# Fitting a nanobody to a Streptomyces CHRD domain

A binder at this site must cover exposed hydrophobic side chains without stranding the polar and acidic groups beside them. Burying nonpolar surface is favorable, but a polar group stripped of water needs a new partner. The target is a CHRD domain-containing protein from Streptomyces, and the binder is a 118-residue nanobody.

Target sequence: MRVSTAAATAALGAAALLASTAGTATAAPAAPADPVGGHGTHLVLLDGAQEVPGPGDPDGTGRFLYRISHGKLCYKLSVENVAPPTAAHIHIGQSGEAGPVIVTLNTPPENGSSSGCIRAQRTQTEANASTVLTYWELQGIKQNPFFFYTNVHNAQFPAGAVRGQL

Starting nanobody: QVKLEESGGGLVQAGGSLRLSCAASGRTFSIYIAGWFRQTPGKERELVAAIFWRDGNTHYADSVKGRFTISRDNAKSTVYLQMNSLKPEDTAVYYCAAKVSDSSGWYWGPGTQVTVSS

Every structure and outcome here is computed, and none comes from an assay. Numbering runs sequentially along each chain, without an antibody scheme. Substitutions are always in the binder, and each variant is compared with its parent, the best design so far.

Initially, the binder's CDR1 and CDR2 loops face the target's Ile92, the loop following it, and helical Phe147. CDR3 and the framework surround the target's Trp136.

## Val100Leu

The binder's Val100, in CDR3, only grazes the target's Pro100. With leucine here, the binder is predicted to bind about as strongly. Leu100 is just as peripheral, so its extra carbon probably finds little to bury. The parent stays.

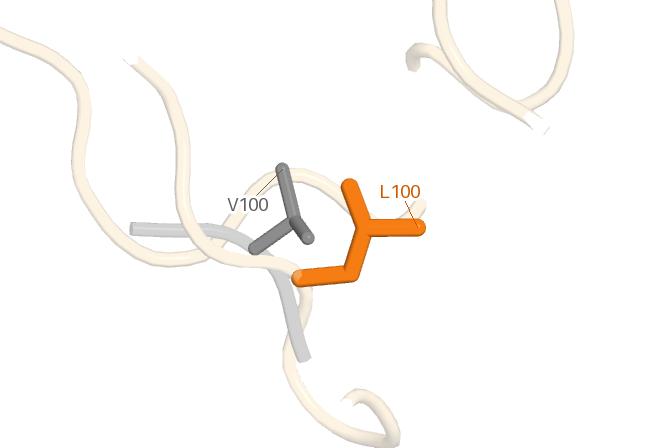
Val100Leu, with no target residue near enough to draw; close-ups show old side chains in gray, new ones in orange and target residues in blue. Only one of the repeated predictions is pictured each time, with dashes for its possible hydrogen bonds; the text goes by what most predictions agree on, which may be fewer bonds.

## Phe52Gln/Ser101Asn

In CDR2, Phe52 packs against the target's Gln94 and Phe147, while Ser101 in CDR3 brushes the target's Pro100. The pair underperforms the parent in the prediction and is dropped. No reliable pose emerges, so the new contacts are unknown. Trading a ring for a polar amide may uncover hydrophobic surface, but Asn101 could also contribute.

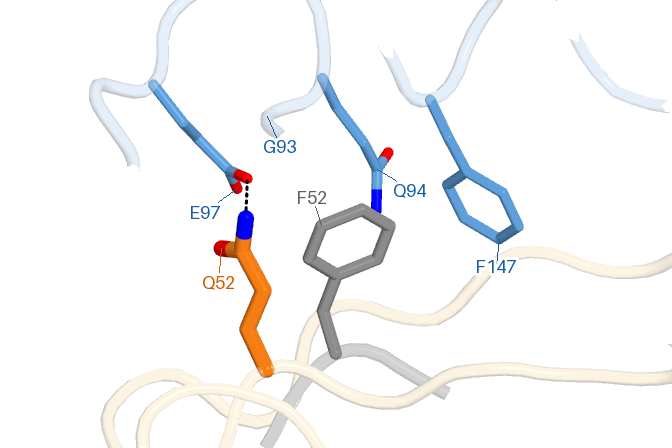
Phe52Gln beside target Gly93, Gln94, Glu97 and Phe147.

## Asp55Glu/Ser101Ala

Asp55 in CDR2 hydrogen-bonds to the target's Gln94 but lies near the like charge of its Glu97. Ser101 skims the target's Pro100. With both substitutions, the modelled binder appears to bind less tightly, and the parent stands. The pose is uncertain. Glutamate keeps the negative charge and may disturb the hydrogen bond, though its effect cannot be separated from alanine's.

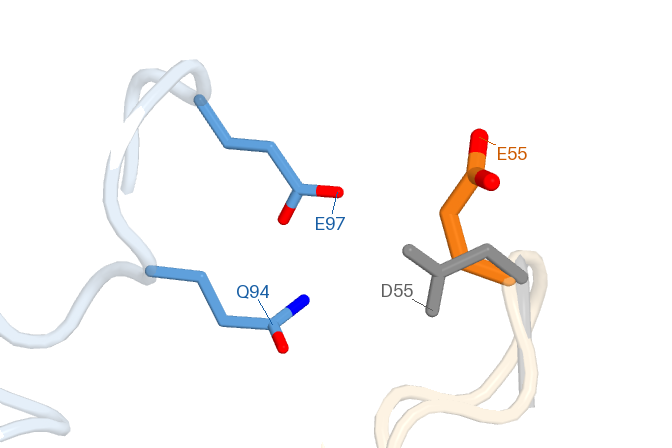
Asp55Glu, overlaid on the parent's pose, with target Gln94 and Glu97.

## Phe52Lys/Ser104Thr

Phe52 rests on the target's Gln94 and Phe147, and Ser104 in CDR3 lightly touches the target's Ala129. The computed interface after these substitutions is plausibly less stable, so neither is kept. The binder cannot be placed with confidence. Lysine is costly to bury and lacks a flat face, which could explain the loss, although Thr104 may share responsibility.

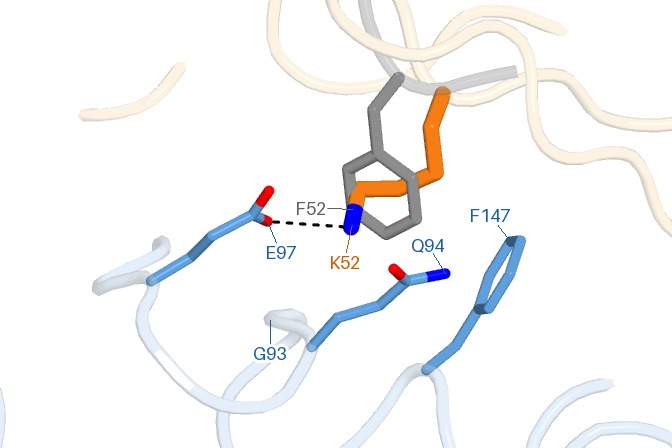
Phe52Lys with target Gly93, Gln94, Glu97 and Phe147.

## Tyr32Ser/Asp55Glu

Tyr32 in CDR1 lies across the target's Ile92, Gly93, Gly99 and Pro100 and hydrogen-bonds to its Glu97. Asp55 bonds to the target's Gln94. If both are replaced, binding is expected to weaken, and the parent remains. No dependable pose results. Serine is probably too small to cover this loop, but Glu55 has appeared in another weaker pair, so the cause is unresolved.

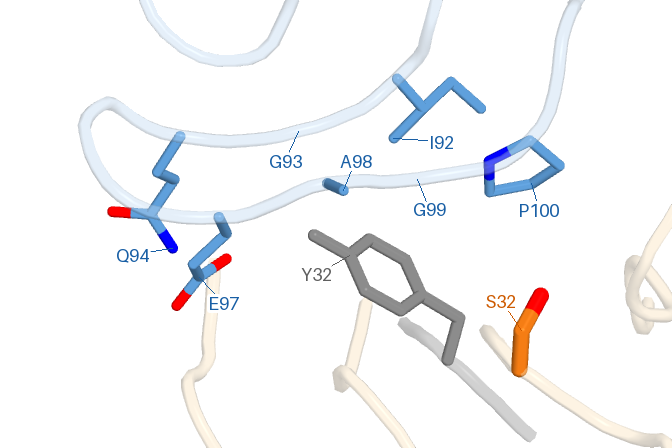
Tyr32Ser with target Ile92, Gly93, Gln94 and Glu97 through Pro100.

## Ile33Phe/Ser101Thr

Ile33 in CDR1 contacts the target's Ile92, and Ser101 sits at the fringe near the target's Pro100. This variant outperforms the parent by a large predicted margin and replaces it.

Phe33 reaches both Ile92 and Phe147 on the target, and the binder's Tyr32 gains packing against target Glu97. Thr101 remains peripheral. A ring bridging two hydrophobic residues is a tempting explanation, but threonine's branching could also shape CDR3, and the credit belongs to the pair.

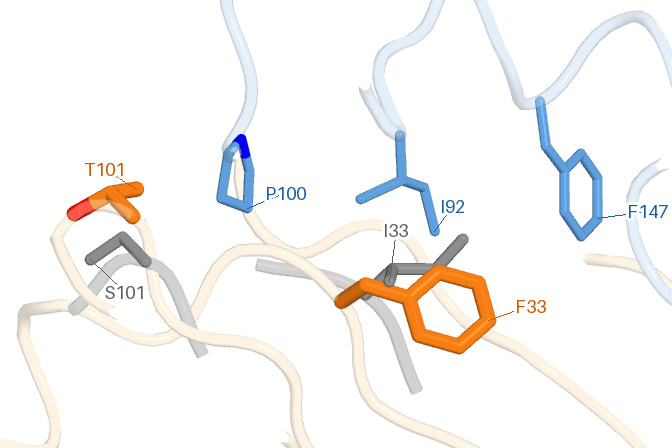
Ile33Phe/Ser101Thr with target Ile92, Pro100 and Phe147.

## Arg54Glu

Arg54 in CDR2 makes only glancing contact with the target's Glu97. With glutamate in its place, the binder appears to bind far less tightly in the model, and the change is discarded. There is no trustworthy pose. The charge reversal probably turns attraction to Glu97 into repulsion, with the binder's Asp55 already nearby. Charges can matter without close packing.

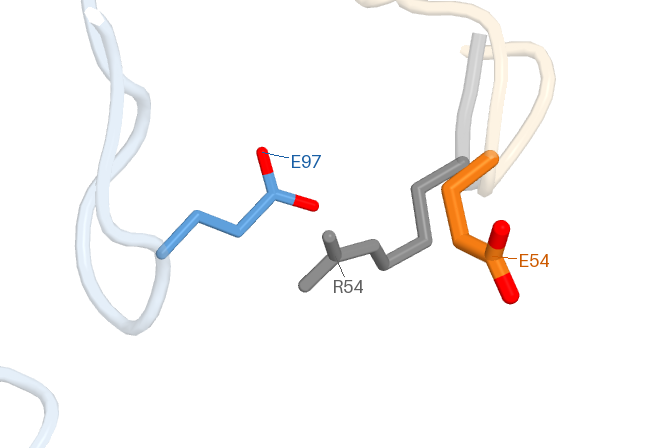
Arg54Glu, overlaid on the parent's pose, near target Glu97.

## Gly105Leu

Gly105 in CDR3 has little contact with the target beyond brushing Gln124 and Ala129. After substitution with leucine, the predicted interface is plausibly more stable, and this variant becomes the parent.

Leu105 lies against the target's Gln124, Thr125 and Glu126, although the binder's His59 stops packing on target Asn144. Even polar residues have carbon-rich stems, and leucine likely gains by covering surface that glycine leaves open.

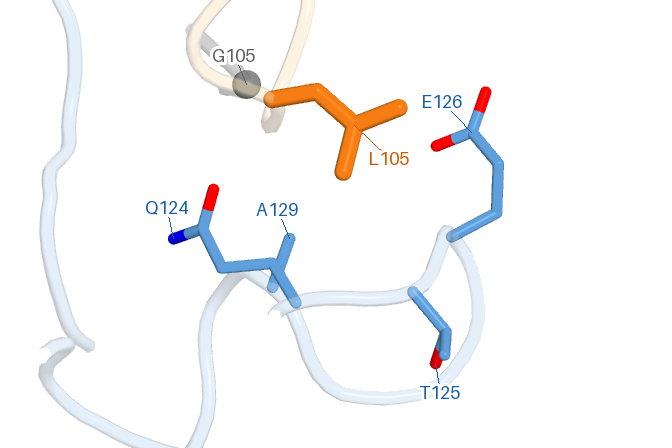
Gly105Leu with target Gln124, Thr125, Glu126 and Ala129.

## Phe52Tyr/Ser104Gly

Phe52 contacts the target's Gln94 and Phe147, while Ser104 skirts its Gln124, Glu126 and Ala129. If the binder takes both substitutions, it is predicted to bind much less strongly, so the parent stays. No reliable pose is found. Tyrosine's hydroxyl may not fit, glycine may loosen CDR3, or both may be at work.

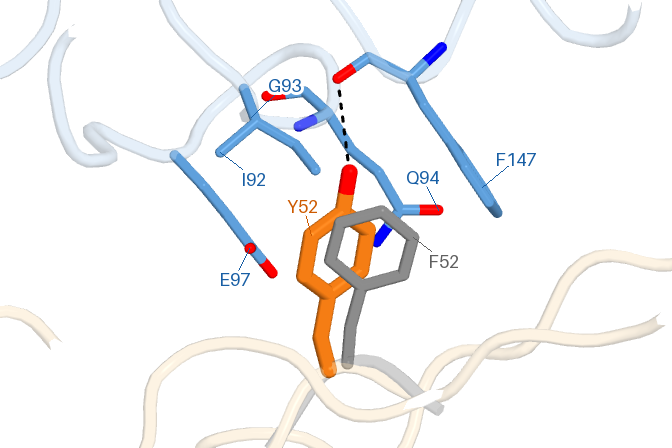
Phe52Tyr with target Ile92, Gly93, Gln94, Glu97 and Phe147.

## Asp55Ser/Lys99Leu

Asp55 bonds to the target's Gln94 near acidic Glu97, and Lys99 in CDR3 leans on the target's Pro100. Together the substitutions outperform the parent in the prediction, and both are carried forward.

Ser55 only brushes the target's Gln94 and Glu97, while Leu99 settles against its Ile92. The binder's Phe52 also reaches Ile92, and His59 regains packing on target Asn144. In exchange, the binder's Phe37 loses target Trp136, and its Trp106 loses Ile92. Relieving repulsion and placing a hydrocarbon beside Ile92 could each help, but neither is tested alone.

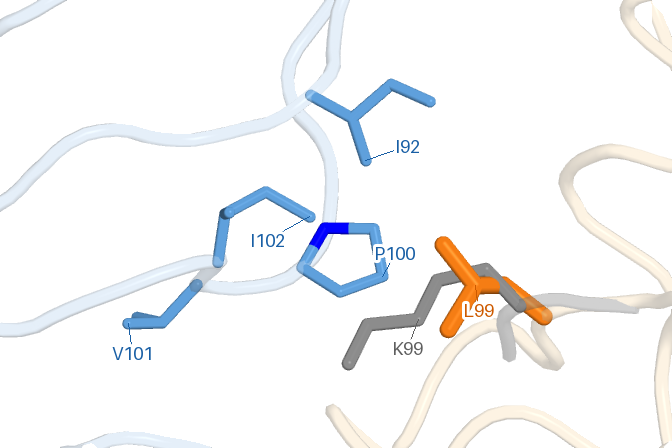
Lys99Leu with target Ile92, Pro100, Val101 and Ile102.

## Phe52Val

Phe52 now spans the target's Ile92, Gln94 and Phe147. With valine, the modelled binder appears to bind far less tightly, and phenylalanine is retained.

Val52 leaves all three and merely grazes target Glu97. The binder's Asn57 bonds to Glu97 and its Phe37 returns to target Trp136, but Glu44 loses a salt bridge to target Arg122, and Trp106 loses a backbone hydrogen bond to target Gln124. Valine is probably too short for this space, letting the wider interface shift.

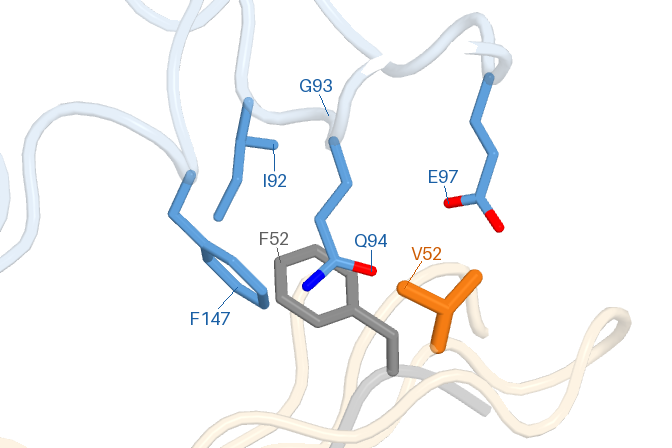
Phe52Val with target Ile92, Gly93, Gln94, Glu97 and Phe147.

## Phe52Leu

Leucine replaces the same ring, which contacts the target's Ile92, Gln94 and Phe147. The computed interface is plausibly much less stable, and the parent stands.

Leu52 keeps Gln94 and Phe147 but misses Ile92. The binder's Phe37 and Trp106 pick up packing, yet His59 leaves target Phe146 and the backbone bond to target Gln124 disappears. Hydrophobicity alone seems insufficient: every replacement here is consistent with a need for phenylalanine's particular size and flat, nonpolar shape.

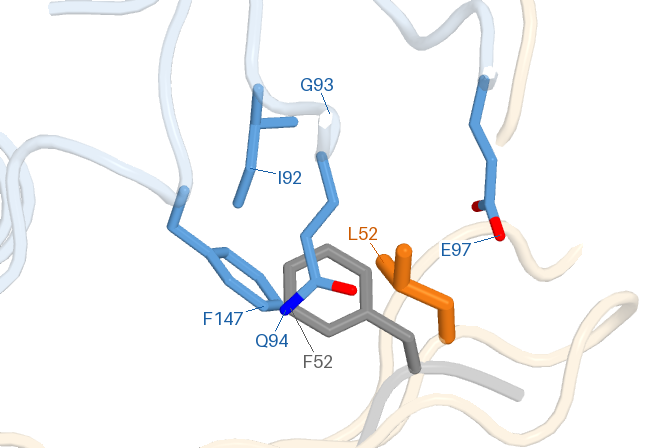
Phe52Leu with target Ile92, Gly93, Gln94, Glu97 and Phe147.

## Asn57Val/Ser104Gly

Asn57 in CDR2 hydrogen-bonds to the target's Gln94. In this parent, Ser104 bonds to the backbone of the target's Val101 and packs against its Ala129 and Ser130. If both are replaced, binding is expected to be far weaker, and the pair is dropped.

Val57 still touches Gln94, while Gly104 only skims the target's Gln124 and Ala129. Both side-chain hydrogen bonds are gone, probably leaving polar groups unpartnered. Gly104 has now appeared in two much weaker variants, though never alone.

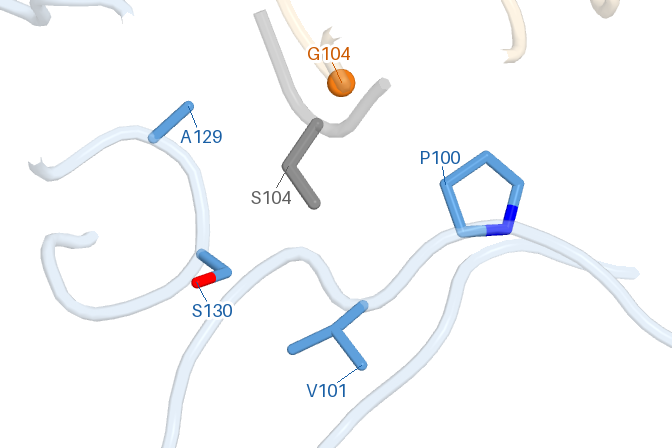
Ser104Gly with target Pro100, Val101, Ala129 and Ser130.

## Phe33Ile/Val100Leu

Phe33 bridges the target's Ile92 and Phe147, and Val100 lies at the edge of the target's Pro100. This variant roughly matches the parent in the prediction, so the parent is kept.

Ile33 holds only Ile92, and Leu100 stays peripheral. The binder's Phe52 and Leu99 lose Ile92 and its Ala50 loses Phe147, while Phe37 regains target Trp136 and Ser104 adds a backbone hydrogen bond to target Gln124. These changes may offset each other. Since Val100Leu was neutral earlier, Phe33 seems dispensable in this background, a caution against crediting it alone for the earlier gain.

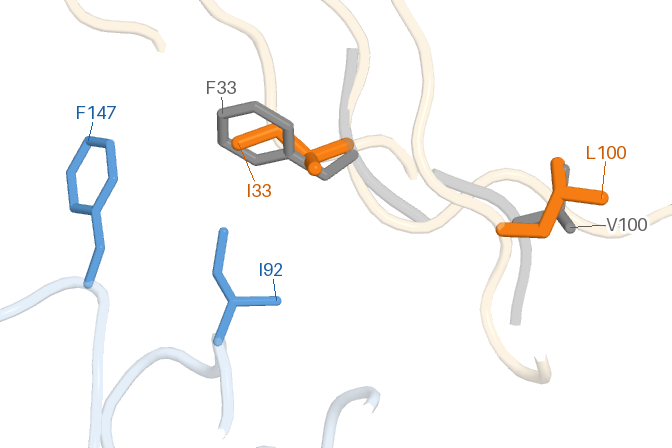
Phe33Ile/Val100Leu with target Ile92 and Phe147.

## Tyr32Thr

Tyr32 covers the target's Ile92, Ala98, Gly99 and Pro100 and hydrogen-bonds to its Glu97. With threonine, the binder appears to bind less tightly in the model, so tyrosine stays.

Thr32 scarcely reaches target Pro100. The binder's Phe33, Phe37 and Phe52 find new contacts, but Phe52 and Asn57 lose target Gln94, and Ala50 loses target Phe147. As with serine, a short side chain probably cannot replace tyrosine's broad ring and far-reaching hydroxyl.

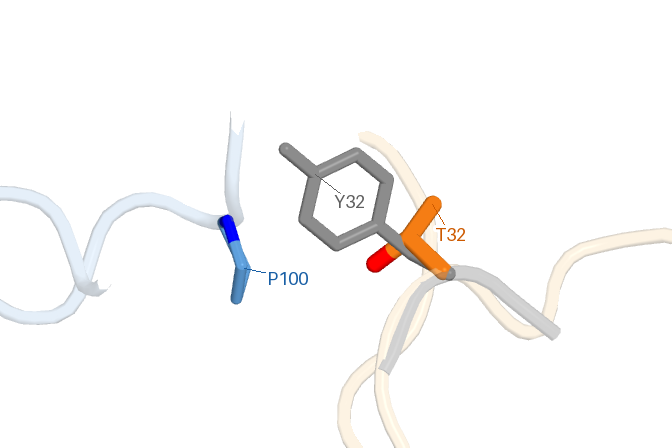
Tyr32Thr near target Pro100, with the parent overlaid on the variant's pose.

## Leu99Phe/Ser104Arg

Leu99 contacts the target's Ile92, and Ser104 bonds to the target's Val101 backbone while nestling against Ala129 and Ser130. After both substitutions, the predicted interface is plausibly less stable, and the parent remains.

Phe99 reaches the target's Ile92, Pro100 and Ile102, and the binder's Thr101 now packs against Pro100. Arg104 bonds to target Ser130 instead of Val101. The salt bridge to target Arg122 is lost, as are the contacts of His59 with target Phe146 and Leu105 with target Ala129. Either bulky residue may displace the binder enough to outweigh the local gains.

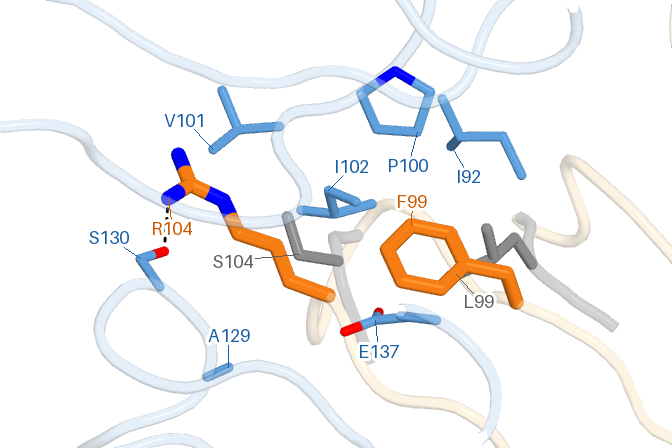
Leu99Phe/Ser104Arg with target Ile92, Pro100, Val101, Ile102, Ala129, Ser130 and Glu137.

## What this target wants

The best design carries Ile33Phe/Asp55Ser/Lys99Leu/Ser101Thr/Gly105Leu. It is predicted to bind far better than the starting nanobody, with a confidently modelled interface.

Final nanobody: QVKLEESGGGLVQAGGSLRLSCAASGRTFSIYFAGWFRQTPGKERELVAAIFWRSGNTHYADSVKGRFTISRDNAKSTVYLQMNSLKPEDTAVYYCAALVTDSSLWYWGPGTQVTVSS

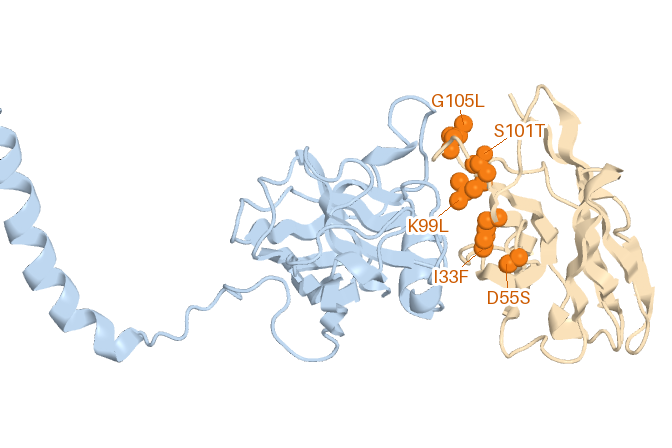
The final complex, with the target pale blue, the binder pale orange and side chains that differ from the start as orange spheres.

The predictions favor close nonpolar packing around the target's Ile92 and Phe147. The binder's Phe52 is the clearest requirement, with Tyr32 covering the adjacent loop and bonding to target Glu97. Leu99 suits this patch, and position 33 appears to accept phenylalanine or isoleucine. At the edge, leucine at binder position 105 is favored over glycine, while position 100 tolerates valine or leucine.

The favored design also has well-placed polar partners: Asn57 for target Gln94, and a small serine at 104 for the target's Val101 backbone, although both are tested only in pairs. Other modelled contacts go untested by substitution. The binder's Trp106 and Trp108 pack against target Trp136, Glu44 pairs with target Arg122, and His59 bonds to target Asn144.

Near the target's Glu97, the predictions favor arginine at binder position 54 and, less certainly, a neutral residue at 55. They argue against adding negative charge there, shrinking Tyr32, replacing Phe52, or adding bulk that gains local contacts at the expense of those elsewhere.